Side-chain swaps in a minibinder against GTPase Obg

The target was the OBG-type G domain of GTPase Obg from Dechloromonas aromatica.

Target sequence: ADVGLLGLPNAGKSTLIRAISSARPKVADYPFTTLHPNLGVVRVDDEKSFVMADVPGLIEGAADGAGLGIRFLKHLQRTRILLHLVDIAPIDPDSDPVRDAKAIVGELIKHDPDLANKPRWLVLNKLDLIPEEDREAAVKNFIKAYKKATKYDGPVFPIAAINGEGTKPLIYAISEALE

Starting binder sequence: QVEILINEDEDGNPIGLLAFFENKDGEEYYITANIYVSDDPNTDDVIVEIFLITDDPYNKIIYEETLTFPAGTSPKKKKKAIAKAVKKIIKEYQ

The predicted pose of the binder on its target:
Amino acid sequence: ADVGLLGLPNAGKSTLIRAISSARPKVADYPFTTLHPNLGVVRVDDEKSFVMADVPGLIEGAADGAGLGIRFLKHLQRTRILLHLVDIAPIDPDSDPVRDAKAIVGELIKHDPDLANKPRWLVLNKLDLIPEEDREAAVKNFIKAYKKATKYDGPVFPIAAINGEGTKPLIYAISEALE
Amino acid sequence: QVEILINEDEDGNPIGLLAFFENKDGEEYYITANIYVSDDPNTDDVIVEIFLITDDPYNKIIYEETLTFPAGTSPKKKKKAIAKAVKKIIKEYQ
């Protein structure tokens, strides 16, 4: 995959893959059918596309696909950019998104240092759960705390994957970086 | 000798597709899909966009096909139709 996803299971990884792989997100009152894609093709324009994957989730779902596992790993090793998805609006008030985000990066460094050396971009998801007037402050507060806790100085993409908000700038930035 | 992997949710619905094969010249391809509910507000159809992709630095799409399933189509029916479409692609390009 060209782009790999990093984040907690509830950070919206599958939601992001679906949102940017489909024609457009629906804003609807229908029951949300949970389709959990682990790999998606993202079209940037008529000539450019890239492949995005939630690698751990894809491996988990392929547990019985022994014949494909080795060949599949070959394709997974082509990750060029990591997207670190963080739920900036967790429902649980005892959740600490900064602590959890730092811990995930620490686990990545420990278990896959080659992948940890790839470019890693911060994606702040679930803006839709924050009142619009509070979003700028919530994003700024997270970034300030995260920079203090880590030394992150890379790009930040605030999004609401469920409705596609903010995903187009992310897609174009990815496409430009993959050139 | 080619295996088709269809990832499933808790209810058995297909949520991902992967198949890998080589053509007669040894060139490597894989098949994957975008699977989602239609963005048409008048329907809850499940859309399966199937992509045949070369194994090169840009993951270039060389063929694609779309399957549409009405809401309520059984997971077994969807998986069978997906597998049939994939086998046809492999036969044509292998």

All structures and binding effects described here were computed, and none were measured.

The first step was Asn59→Tyr, in a binder loop where the asparagine hydrogen-bonded to target Asp2 and lay against Asp2 and Val51. The variant was inferior by the score, so the starting design remained the current lead. No reliable complex was predicted. Possibly the large ring could not fit where the small amide had bonded.

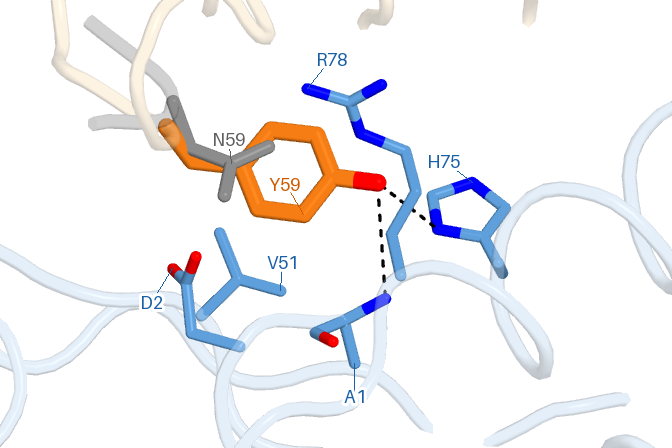
Asn59→Tyr near target Asp2 and Val51, with the old side chain gray, the new one orange and target residues blue. Each close-up shows one of several predicted models, with close polar atoms joined by dashes; some don't hold up in repeat predictions, and the text doesn't count them.

The next step combined Phe20→Trp in binder strand 2 with Asn34→Thr and Ile35→Leu in strand 3. Phe20 rested on target Arg71 and His75, Asn34 hydrogen-bonded to the backbone of target Ser21 and Val41, and Ile35 grazed target Leu35. By the score this trio was inferior, and it was dropped. Its placement was uncertain. Threonine may have been too short for asparagine's bonds, but no single swap could be blamed.

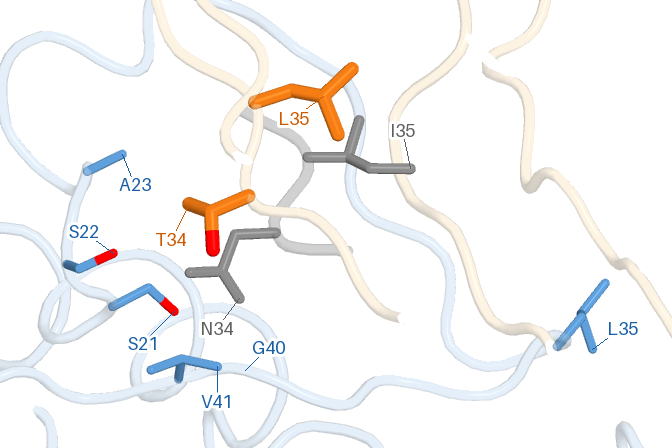
Asn34→Thr and Ile35→Leu near target Ser21, Leu35 and Val41.

Asp55→Met replaced a loop residue that hydrogen-bonded to target His75 and formed a salt bridge with Arg78. The score was about level, leaving the current lead in place. Methionine lay against target Arg78 and made a backbone hydrogen bond to it, while the binder shifted and its Asn7 reached target His36. These contacts may have offset the lost charge pair.

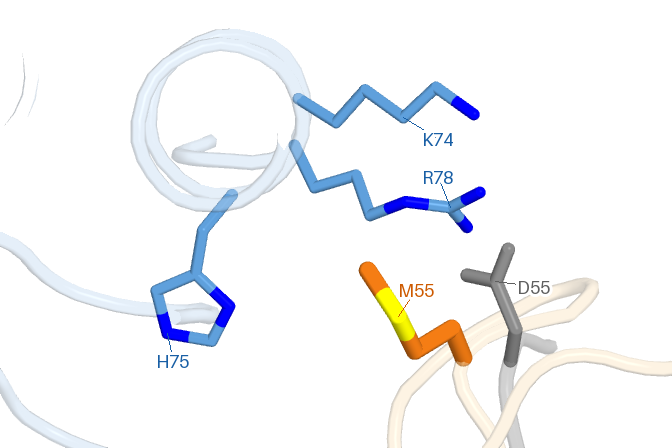
Asp55→Met beside target Lys74, His75 and Arg78.

In strand 3, Ala33→Ile enlarged a residue that only brushed target Leu39. It proved inferior by the score and was discarded. With no dependable pose, contacts could not explain why, though the branched side chain might have crowded the binder's own fold.

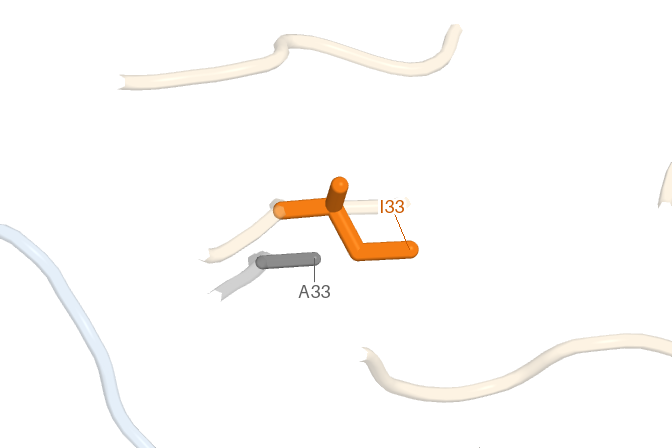
Ala33→Ile, with no target residue close enough to be drawn.

Glu28→Asp shortened a strand 3 side chain that formed a salt bridge with target Lys74. The result was inferior by the score, and the current lead stood. Aspartate paired with target Arg71 instead and touched Phe72. The binder moved, its Leu5 leaving target Leu68 and its Phe20 leaving target Arg71 and His75. In this setting, the new pairing apparently did not repay the lost packing.

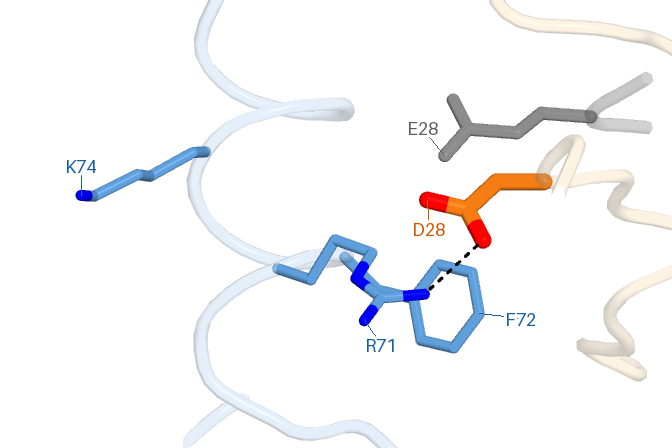
Glu28→Asp near target Arg71, Phe72 and Lys74.

Another step joined Glu28→Asp to Leu5→Tyr in strand 1 and Ile15→Val in strand 2. The old residues contacted target Lys74, Leu68 and Leu35, respectively. Neither superior nor inferior by the score, the set was not adopted. In a shifted pose, Tyr5 lay against target Ala62, Gly67 and Leu68, hydrogen-bonding to the backbone of the latter two. Val15 met target His36 and Pro37, and Asp28 engaged target Arg71 and His75. Binder Phe20 and Tyr30 lost their packing on that target helix, so gains and losses may have cancelled.

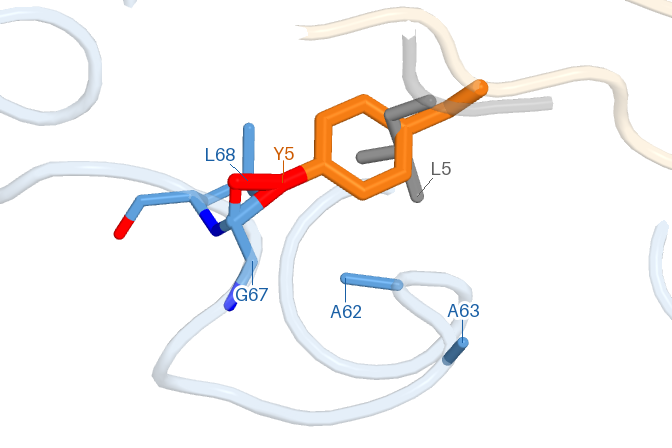
Leu5→Tyr near target Ala62, Gly67 and Leu68.

Pro41→Tyr changed a loop residue with no lasting target contact. The score hardly moved, and proline stayed. Tyrosine found no stable partner either, which probably explained the tie, although the binder shifted and traded some contacts elsewhere.

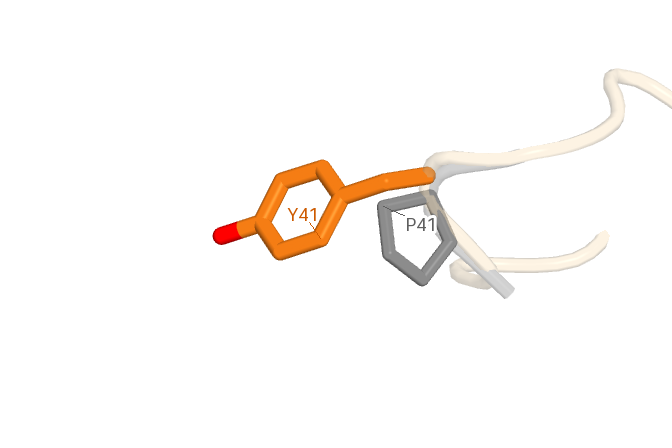
Pro41→Tyr, with the old binder laid onto the new pose and no target residue near enough to draw.

Glu10→Leu altered another loop residue that lacked a steady partner on the target. This design was superior by the score and became the current lead. Leucine settled against target Phe32, and the binder repositioned, bringing its Leu5 and Asn7 onto target Thr34 and Leu35 while giving up some packing elsewhere. A nonpolar side chain likely suited the aromatic ring better than a charged one, providing a foothold on this target loop.

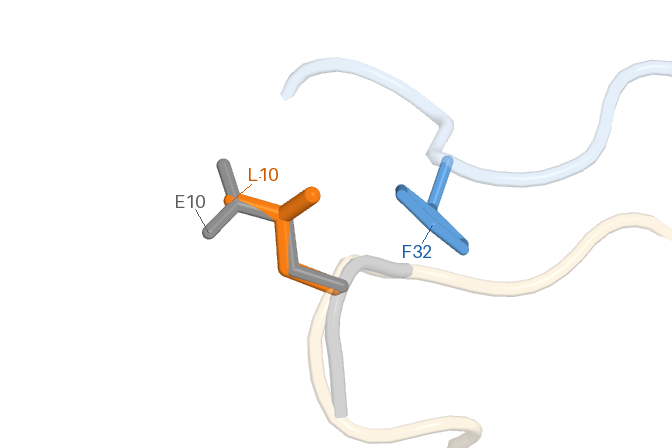
Glu10→Leu beside target Phe32, with the old binder laid onto the new pose.

Near the binder's amino terminus, Glu3→Pro replaced a loop residue that now touched target Gly67. The score placed it as inferior, so glutamate was retained. Proline contacted target Ala66 and Gly67, but the pose changed, separating binder Leu5 and Asn7 from packing partners along target Thr34 to His36. Proline's rigid backbone may have redirected the strand that followed it.

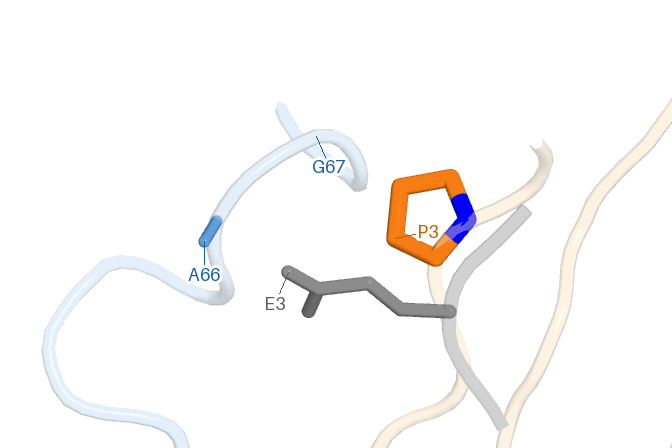
Glu3→Pro beside target Ala66 and Gly67.

Pro57→Glu put an acid at a loop position with no persistent target contact. Slightly superior by the score, it was carried forward. Glutamate only skimmed target Arg78, and elsewhere binder Asn7 and Leu18 picked up target Pro37 as other contacts lapsed. A loose attraction to the positive arginine, or a more flexible loop, could account for the small gain.

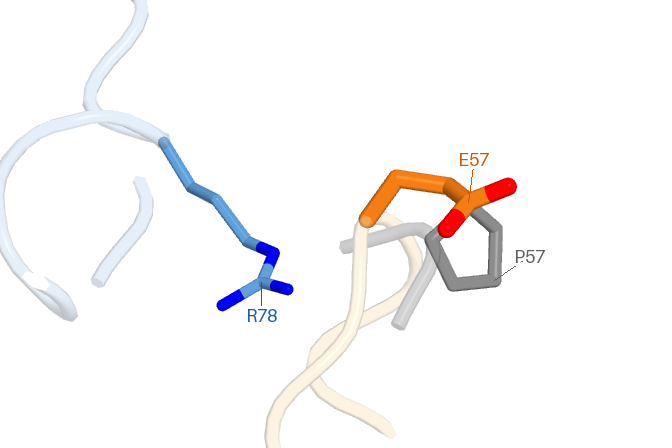
Pro57→Glu near target Arg78.

Ser38→Asp also introduced an acid into a loop, where serine by then had no regular contact with the target. The variant roughly tied with the current lead and was set aside. Asp38 made a backbone hydrogen bond to target Arg24, but binder Glu28 and Asp55 lost salt bridges to target Arg71, perhaps an even trade.

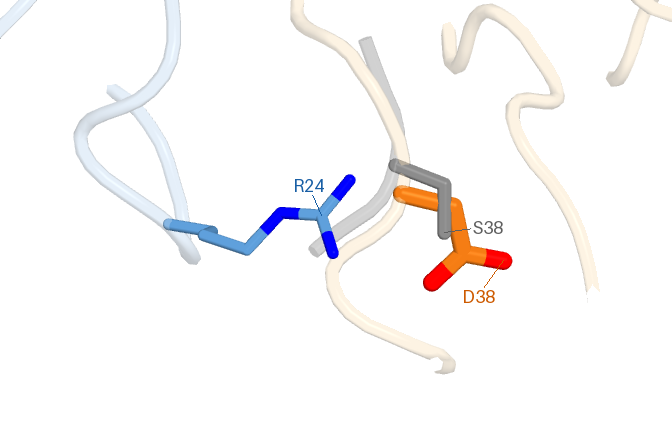
Ser38→Asp near target Arg24.

In strand 4, Glu49→Trp replaced a salt-bridge partner of target Arg43. It came out inferior by the score and was not kept. Tryptophan leaned on target Ala23 and Arg43, and the binder moved, its Asn7 and Leu18 losing contacts with target Pro37. Aromatic packing seemed a poor substitute for an opposite charge beside this arginine.

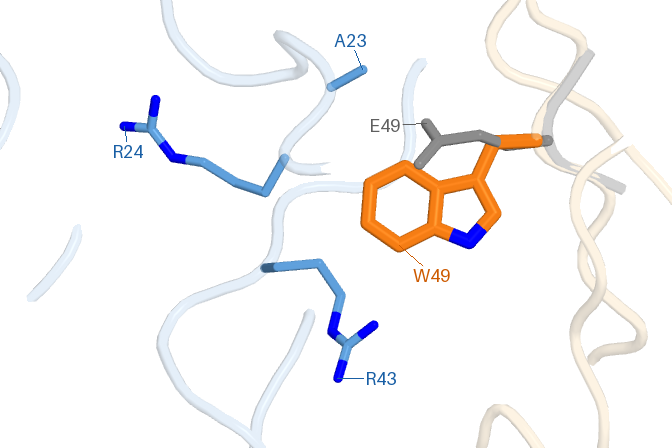
Glu49→Trp near target Ala23, Arg24 and Arg43, with the old binder laid onto the new pose.

The following step made Glu3→Ile and Ile61→His in loops and Val37→Ile in strand 3. Glu3 lay against target Leu68, Ile61 lightly touched target Val41 and Ser49, and Val37 had no consistent partner. The combination was far inferior by the score and was rejected. It could not be placed reliably on the target, leaving both the cause and the responsible swap unknown.

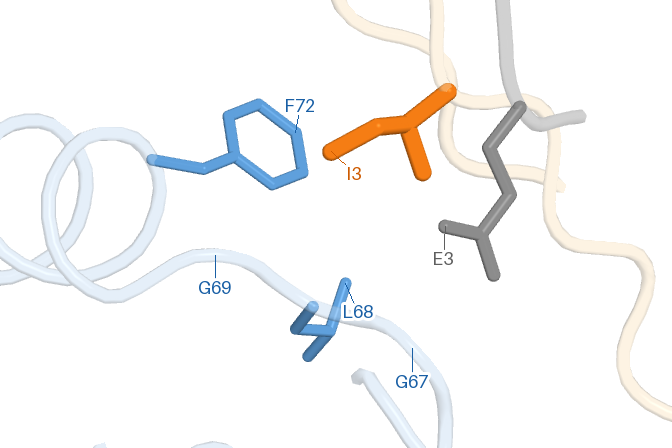
Glu3→Ile near target Gly67, Leu68 and Phe72.

Thr32→Phe placed a ring in strand 3, where threonine sat against target Leu39. By the score, the variant was far inferior to the current lead, which stayed. No trustworthy pose emerged. Although leucine is a natural partner for a nonpolar group, there was probably too little room for phenylalanine between the two proteins.

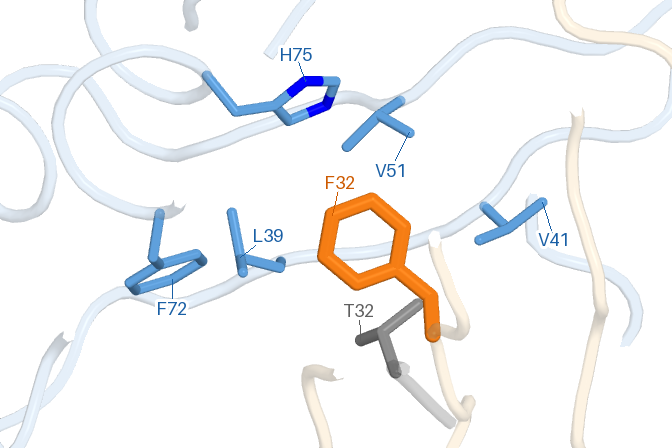
Thr32→Phe among target Leu39, Val41, Val51, Phe72 and His75.

Next, Ile15→Val and Leu17→Ala in strand 2 accompanied Glu28→Asp. Ile15 touched the target's Tyr30, Leu17 had no sustained target contact, and Glu28 formed salt bridges with target Arg71 and Lys74. The design was slightly superior by the score, and all three swaps entered the current lead. Val15 met target Arg18, Ala17 still lacked a partner, and Asp28 kept only the Arg71 bridge. These contacts did not explain the gain, and no swap could take individual credit. Since Glu28→Asp alone had been inferior earlier, its effect may have depended on the surrounding sequence or been outweighed here.

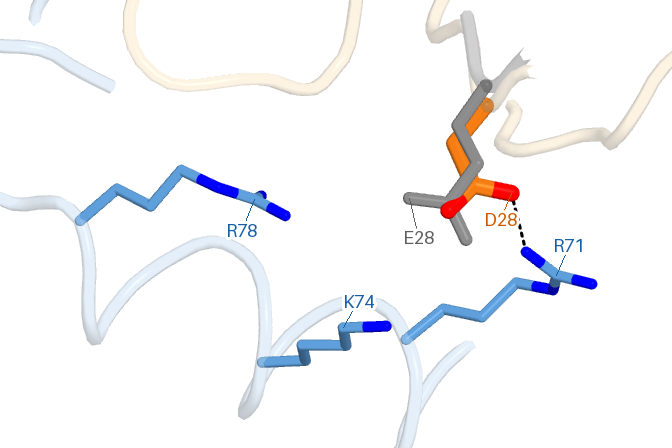
Glu28→Asp near target Arg71, Lys74 and Arg78.

Leu5→Tyr was then tried alone, at a strand 1 position now resting on target His36 and Leu68. The swap was superior by the score and joined the current lead. Tyrosine preserved both contacts and added a hydrogen bond to the backbone of target Gly67. Binder Asn7 also gained hydrogen bonds to target His36 and Asn38, although binder Leu18 left target Leu68. The ring likely did leucine's packing job while the hydroxyl supplied a polar anchor.

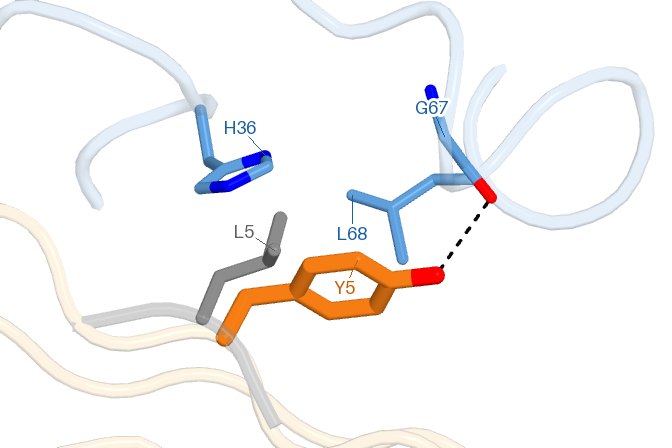
Leu5→Tyr beside target His36, Gly67 and Leu68.

Asp9→Ile changed a loop residue in glancing contact with target Phe32. The outcome was far inferior by the score, so aspartate remained. Isoleucine made only faint contact with target Thr34, Leu35 and His36. The binder shifted, its Tyr5 losing its packing on target His36 and Leu68, and its Asn7 the bond to target His36. Aspartate may have supported a turn that a branched, nonpolar residue could not.

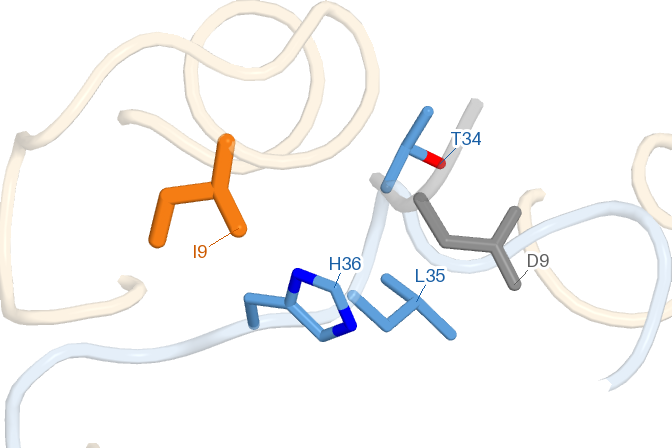
Asp9→Ile near target Thr34, Leu35 and His36, with the old binder laid onto the new pose.

The best design overall carried Leu5→Tyr, Glu10→Leu, Ile15→Val, Leu17→Ala, Glu28→Asp and Pro57→Glu. It was far superior to the start by the score, and its interface was predicted with confidence.

Final binder sequence: QVEIYINEDLDGNPVGALAFFENKDGEDYYITANIYVSDDPNTDDVIVEIFLITDDEYNKIIYEETLTFPAGTSPKKKKKAIAKAVKKIIKEYQ

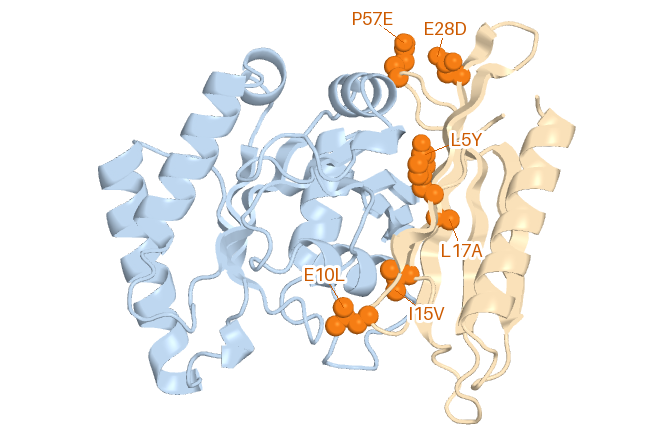
The whole final complex, with the target pale blue, the binder pale orange and side chains that differ from the start as orange spheres.

Against this target, the predictions favored nonpolar packing supported by hydrogen bonds to the target's backbone. The clearest gains came from a leucine at binder position 10 against target Phe32, and a tyrosine at position 5 that touched target His36 and Leu68 while bonding to Gly67. Binder Leu18 covered target Pro37 and Leu39, and the rings of binder Phe20 and Tyr30 met the target helix from Leu68 to His75. Small polar side chains suited the accessible backbone: binder Asn7 at target His36 and Pro37, binder Thr32 at target Leu39, and binder Asn34 at target Ser21 and Val41. Binder Asn59 similarly held target Ala1 and Asp2.

The predictions also favored acids facing the target's arginines, with binder Asp28 at Arg71, binder Glu49 and Glu64 at Arg43 and, more tentatively, binder Glu57 near Arg78. They disfavored large aromatics in place of binder Thr32, Glu49 or Asn59, isoleucine at positions 9 and 33, and proline at position 3. Added nonpolar bulk was no general route to better predicted binding, and each new contact had to be weighed against those lost when the binder moved.